# Fitting an antibody Fv to an acidic DUF2007 domain

A surface that mixes carboxylates with exposed hydrophobic groups poses a chemical problem: a binder must cover the nonpolar patches without stranding charges away from water. The target here, a DUF2007 domain-containing protein from Weeksellaceae, presented such a surface across its strands and a long helix.

Target sequence: MKNPVPVFESESEKEIITVKALLEDAGIAVTDSGADHPKEDNGLASLFVDLPDEARAFKIIDAWLQENESE

Starting Fv: VH: QVQLVQSGAEVKKPGSSVKVSCKASGGTFSSYYIGWVRQAPGQGLEWVGSVYPKYGIPNYARKFQGRVTITADKSSNIAYMELTSLRFEDTAVYYCARSKKGGRSKLVGKSLDILGVWGQGTTVTVSS VL: QSALTQPPSASGSPGQSVTISCTGTYNDDDELEAVSWYQQHAGKVPKLMIFEVSKRPSGVPDRFSGSKSGNTASLTVSGLQAEDEADYYCSSYDFDEHELVFGGGTKLTVL

All structures and outcomes below were computed, with each prediction judged at the binding interface, and none was measured. Numbering is sequential along each chain. Binder residues carry VH or VL, and unprefixed residues are the target's. Each step mutated the parent, the best design up to that point.

## Glu9 and the helix face

Step 1 combined VH F29S and K54R. VH Phe29 had no steady target contact, while VH Lys54 formed a salt bridge with Glu9. The variant's predicted affinity increased, and it became the parent. VH Ser29 also stayed off the target, VH Arg54 lay against Leu44, and VH Lys101 took over the bridge to Glu9. The charge thus kept a partner while packing grew, although neither mutation could be credited alone.

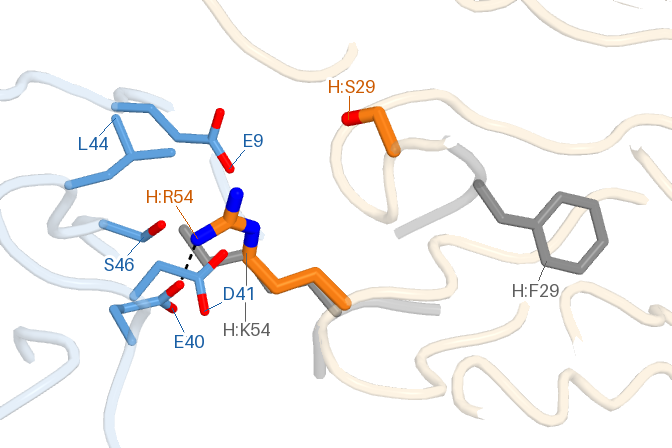
VH K54R and F29S with target Glu9, Asp41 and Leu44; old side chains are gray, new ones orange and target residues blue. Only one of the repeated predictions is pictured each time, with dashes for its possible hydrogen bonds; the text follows the consensus of the predictions, so the two can differ.

Step 2 introduced VH Y33F and R104M. VH Tyr33 grazed Pro6, and VH Arg104 paired with Asp62 while resting on Leu65 and Gln66. The variant was predicted to be on par with the parent, which was retained. VH Phe33 made no steady contact, and VH Met104 kept only Leu65. New packing elsewhere, including VH Lys106 on Leu65, may have offset the lost salt bridge.

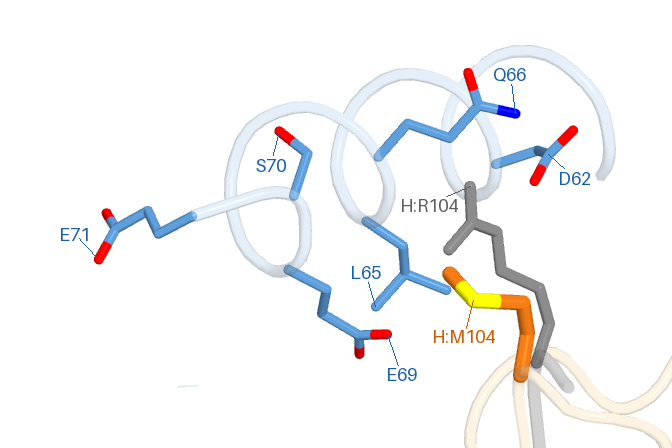
VH R104M with target Asp62, Leu65 and Gln66.

Step 3 made VL F95L and H98W. VL Phe95 covered Ala55 and Phe58, while VL His98 touched Leu51 and hydrogen-bonded to Glu54. Predicted binding went down sharply. The complex could not be modelled with confidence, so no contacts were available to explain the loss.

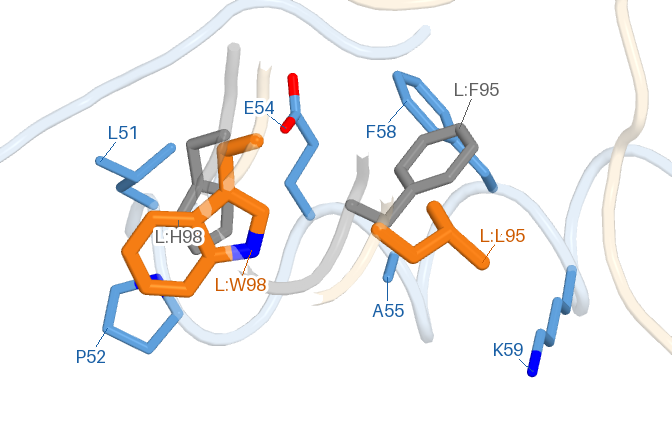
VL F95L and H98W with target Leu51, Glu54, Ala55 and Phe58.

## The strand surface

Step 4 paired VH R54N with K106Y. VH Arg54 touched Leu44. VH Lys106 lay on Phe8, bridged to Glu15 and shared a backbone hydrogen bond with Glu9. Following these mutations, modelled binding was reduced. VH Asn54 hydrogen-bonded to Glu40, and VH Tyr106 kept only the backbone bond. The Fv shifted, also losing its salt bridges to Glu9 and Asp62. Removing two positive charges probably suited this acidic surface poorly.

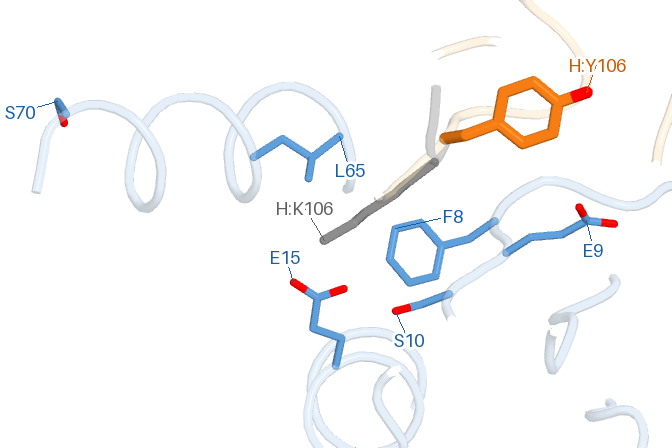
VH K106Y with target Phe8, Glu9 and Glu15.

Step 5 tested VH Y52T and I57S. VH Tyr52 sat on Pro6 and hydrogen-bonded to Glu9, and VH Ile57 met Phe48. Relative to the parent, the predicted interaction was weaker. Neither new residue held a steady contact, presumably because both were too short. A new hydrogen bond from VH Ser31 to Glu9 did not make up the difference.

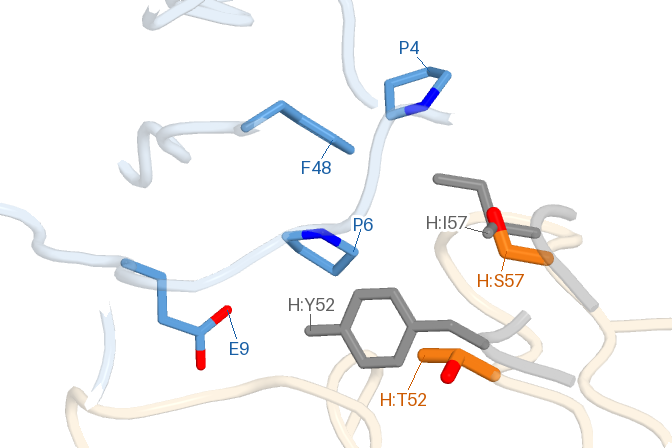
VH Y52T and I57S with target Pro6, Glu9 and Phe48.

Step 6 brought VH Y55Q and S105H. VH Tyr55 packed against His37, Ser46 and Phe48 and hydrogen-bonded to Ser46, whereas VH Ser105 had no steady contact. The pair compromised the computed affinity. VH Gln55 retained only Phe48, and VH His105 brushed Glu9. Although VH Arg54 now bonded to Ser46, the ring's broad contact was probably missed.

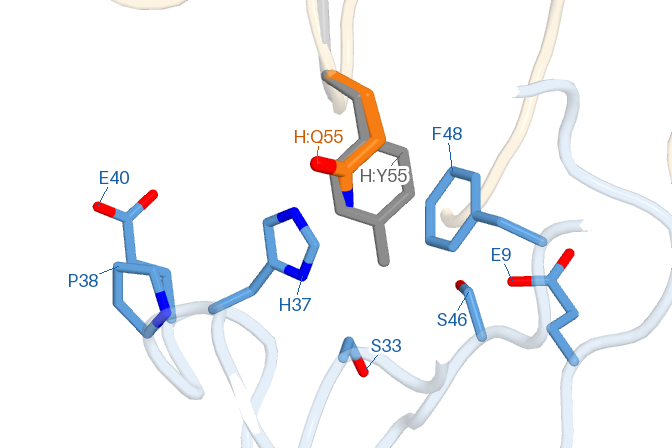
VH Y55Q with target His37, Ser46 and Phe48.

## Around Phe58 and Ser46

Step 7 was the single mutation VH L112K, at a leucine with no steady target contact. The variant's predicted affinity increased, and it replaced the parent. VH Lys112 formed a salt bridge with Glu54. A few packing contacts lapsed elsewhere, but supplying a countercharge from a previously unengaged position apparently outweighed them.

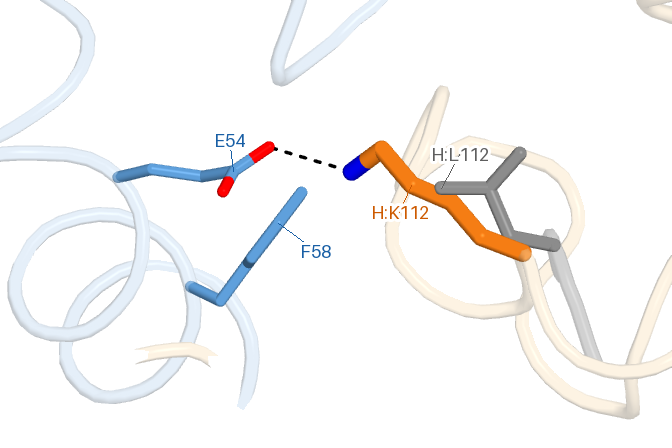
VH L112K with target Glu54 and Phe58.

Step 8 combined VH Y55V and K110F. VH Tyr55 held its Ser46 hydrogen bond amid Pro6, His37 and Phe48, and VH Lys110 lay on Phe58. This was predicted to be a poorer binder than the parent. VH Val55 reached only Phe48, VH Phe110 still met just Phe58, and VH Leu107 lost Asp62 and Leu65. The new ring seemingly could not repay the lost contacts and charge.

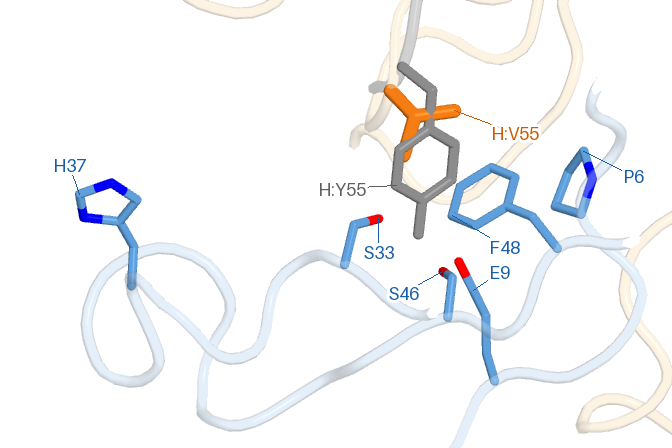
VH Y55V with target Pro6, His37, Ser46 and Phe48.

Step 9 made VH Y55H and L107M. VH Tyr55 had the same partners as before, and VH Leu107 rested on Phe58, Ile61, Asp62 and Leu65. Predicted binding went up, and both mutations were carried forward. VH His55 kept the Ser46 hydrogen bond and Phe48 packing, unlike glutamine or valine, which kept only the packing. VH Met107 preserved the leucine's partners. The backbone bond from VH Val108 to Val7 gave way to one from VH Gly109 to Pro6. The loops may have seated better, but either mutation could have been responsible.

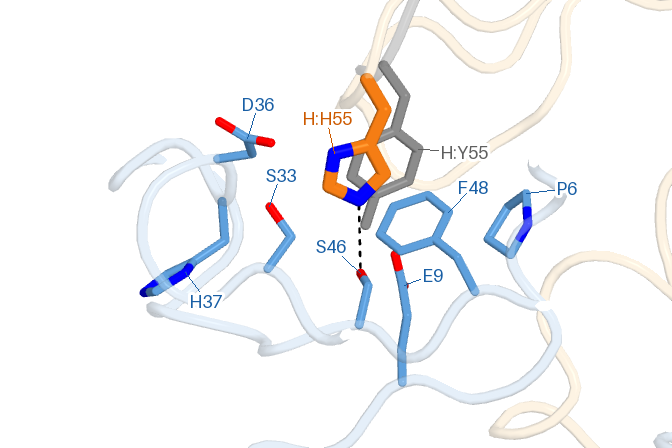
VH Y55H with target Pro6, Ser46 and Phe48.

## CDR-H3 and the light-chain edge

Step 10 joined VH K106M with VL F95Y. VH Lys106 engaged Phe8, Glu9 and Glu15, while VL Phe95 covered Glu54, Ala55 and Phe58. Following the mutations, computed binding was greatly reduced. VH Met106 kept Phe8 and the backbone bond but could not pair with Glu15. VL Tyr95 retained its partners, although VL Leu32 came off the helix. Either loss might have contributed.

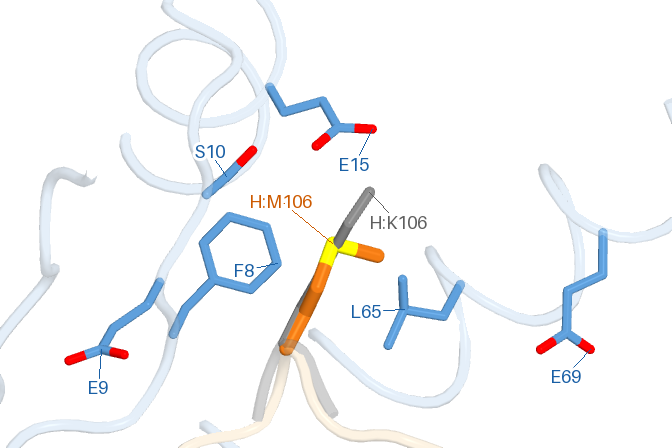
VH K106M with target Phe8, Glu9 and Glu15.

Step 11 tested VH K106W with VL E31I. The lysine bridged to Glu15, and VL Glu31 sat near the like charge of Asp62. Relative to the parent, the predicted interaction was much weaker. VH Trp106 lay against Glu9 but lost Phe8 and Glu15, and VH Arg104 lost its bridges to Asp62 and Glu69. VL Ile31 made no steady contact. Any relief of repulsion was probably swamped by the broken ion pairs.

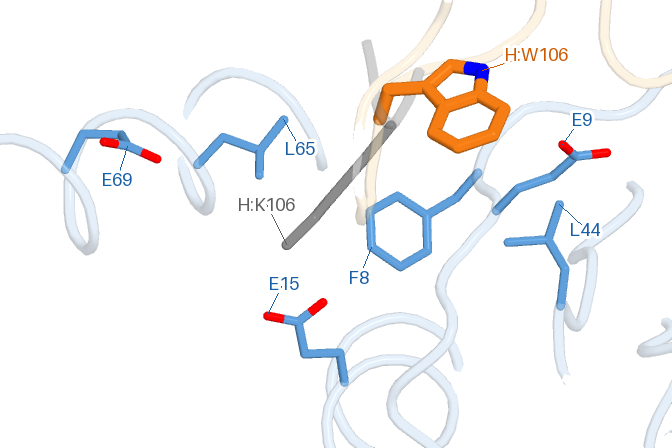
VH K106W with target Phe8, Glu9, Glu15 and Glu69.

Step 12 combined VL E31S and F95Y. VL Glu31 faced Asp62, and VL Phe95 lay across Glu54, Ala55 and Phe58. Together they improved the modelled affinity, giving a new parent. VL Ser31 only skimmed Asp62, and VL Tyr95 kept the phenylalanine's contacts. Removing repulsion without disturbing CDR-H3 was a plausible explanation, though the tyrosine may also have helped.

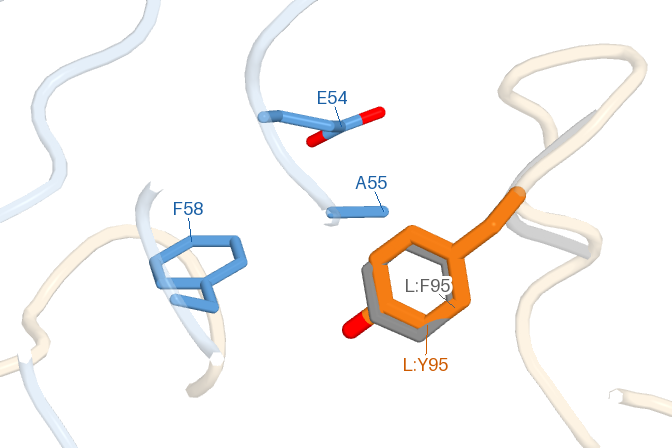
VL F95Y with target Glu54, Ala55 and Phe58.

Step 13 paired VH K106W with VL Y95H. The lysine touched Phe8, Glu9 and Glu15, and the tyrosine covered its helical patch. The variant's predicted affinity decreased steeply. VH Trp106 held only the backbone bond to Glu9, VL His95 barely reached Ala55, and VH Gly109 lost its bond to Pro6. The grip on strand and helix appeared to loosen together.

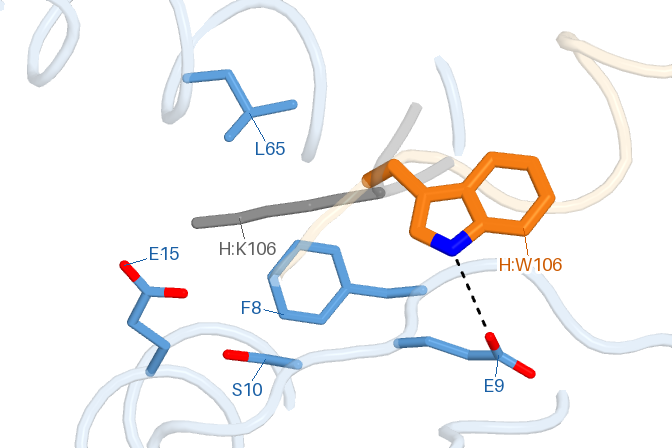
VH K106W with target Phe8, Glu9 and Glu15.

## The carboxylates and the strand edge

Step 14 made VH K112T alone, replacing the lysine paired with Glu54. This was predicted to be a far poorer binder than the parent. VH Thr112 made no steady contact, and VL Tyr95 also lost Glu54. Since both leucine and threonine fared worse than lysine, the position evidently called for reach combined with positive charge.

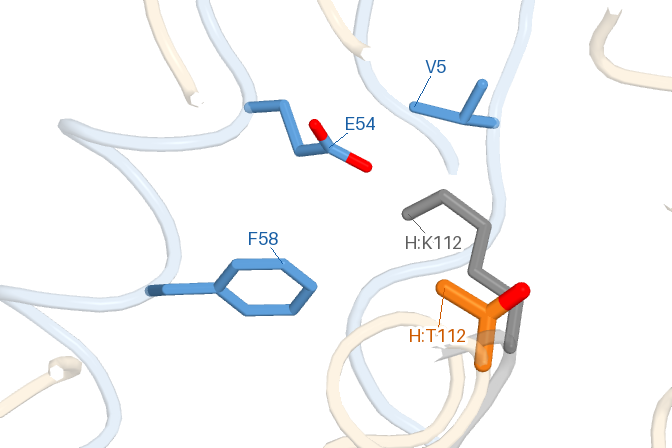
VH K112T with target Glu54 and Phe58.

Step 15 isolated VH K106M, at the lysine spanning Phe8, Glu9 and Glu15. Predicted binding went down. VH Met106 preserved the Phe8 packing and backbone bond, but the Glu15 bridge vanished, as did the hydrogen bond from VL His98 to Glu54. Methionine approximates lysine's shape, so the missing charge was the likeliest cause.

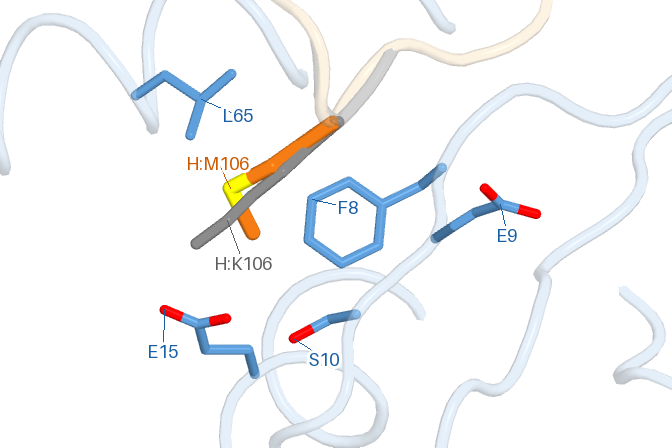
VH K106M with target Phe8, Glu9 and Glu15.

Step 16 combined VH R54E and K106W. In this parent, VH Arg54 bridged to Glu9 and Asp41, lay on Leu44 and hydrogen-bonded to its backbone, while VH Lys106 paired with Glu15. Afterwards, modelled binding was severely reduced. VH Glu54 sat close to the target's Glu40, VH Trp106 touched only Glu9, and VH His55 lost Ser46. Trading attraction for repulsion probably compounded the loss at Glu15.

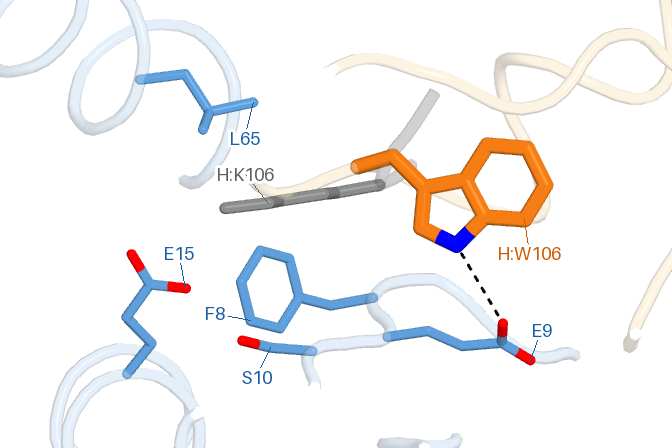
VH K106W with target Phe8, Glu9 and Glu15.

Step 17 introduced VH H55E and G109P. VH His55 contacted Ser46 and Phe48, and VH Gly109 made a backbone hydrogen bond with Pro6. Relative to the parent, the computed interaction was far weaker. VH Glu55 retained only Phe48, and VH Arg54 lost its bridge to Glu9. VH Pro109 packed against Pro6, Val7, Phe8 and Phe58, but lacked the amide hydrogen for the backbone bond. Added packing apparently could not replace the polar contacts.

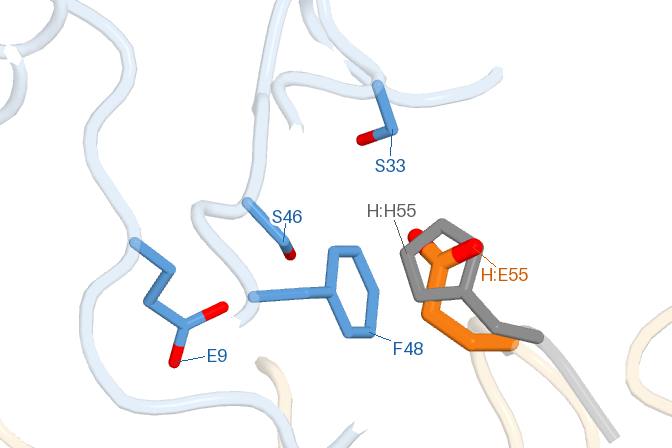
VH H55E with target Glu9, Ser46 and Phe48.

## The interface as a whole

The best design came from step 12. It carried VH F29S, K54R, Y55H, L107M and L112K with VL E31S and F95Y. Its interface was modelled with confidence, and it was predicted to bind far better than the starting Fv.

Final Fv: VH: QVQLVQSGAEVKKPGSSVKVSCKASGGTSSSYYIGWVRQAPGQGLEWVGSVYPRHGIPNYARKFQGRVTITADKSSNIAYMELTSLRFEDTAVYYCARSKKGGRSKMVGKSKDILGVWGQGTTVTVSS VL: QSALTQPPSASGSPGQSVTISCTGTYNDDDSLEAVSWYQQHAGKVPKLMIFEVSKRPSGVPDRFSGSKSGNTASLTVSGLQAEDEADYYCSSYDYDEHELVFGGGTKLTVL

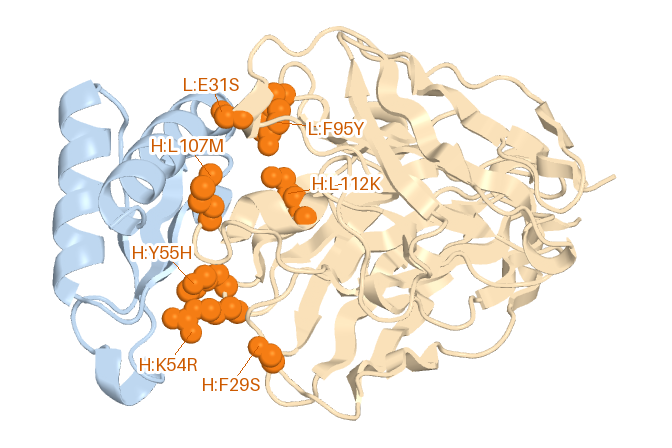
The final complex, with the target pale blue, the binder pale orange and side chains that differ from the start as orange spheres.

The predictions favored long, positive side chains opposite the target's carboxylates. Single mutations supported VH Lys112 at Glu54 and VH Lys106 at Glu15. VH Arg54 served Glu9 and Asp41, while VH Arg104, facing Asp62 and Glu69, appeared more replaceable.

Paired mutations gave less certain guidance on shape. On the strands, they favored VH Tyr52 and Ile57 over Pro6, Pro4 and Phe48, a ring at VH 55 able to hydrogen-bond to Ser46, and VH Gly109 with its backbone amide available. On the helix, the preferred designs had methionine or leucine at VH 107 and tyrosine or phenylalanine at VL 95, both against Phe58, with VL His98 bonding to Glu54.

The changes to avoid, by these predictions, were neutralizing VH Lys106 or Lys112, shrinking the side chains covering the nonpolar patches, putting proline at VH 109, and placing acidic residues at VH 54, VH 55 or VL 31.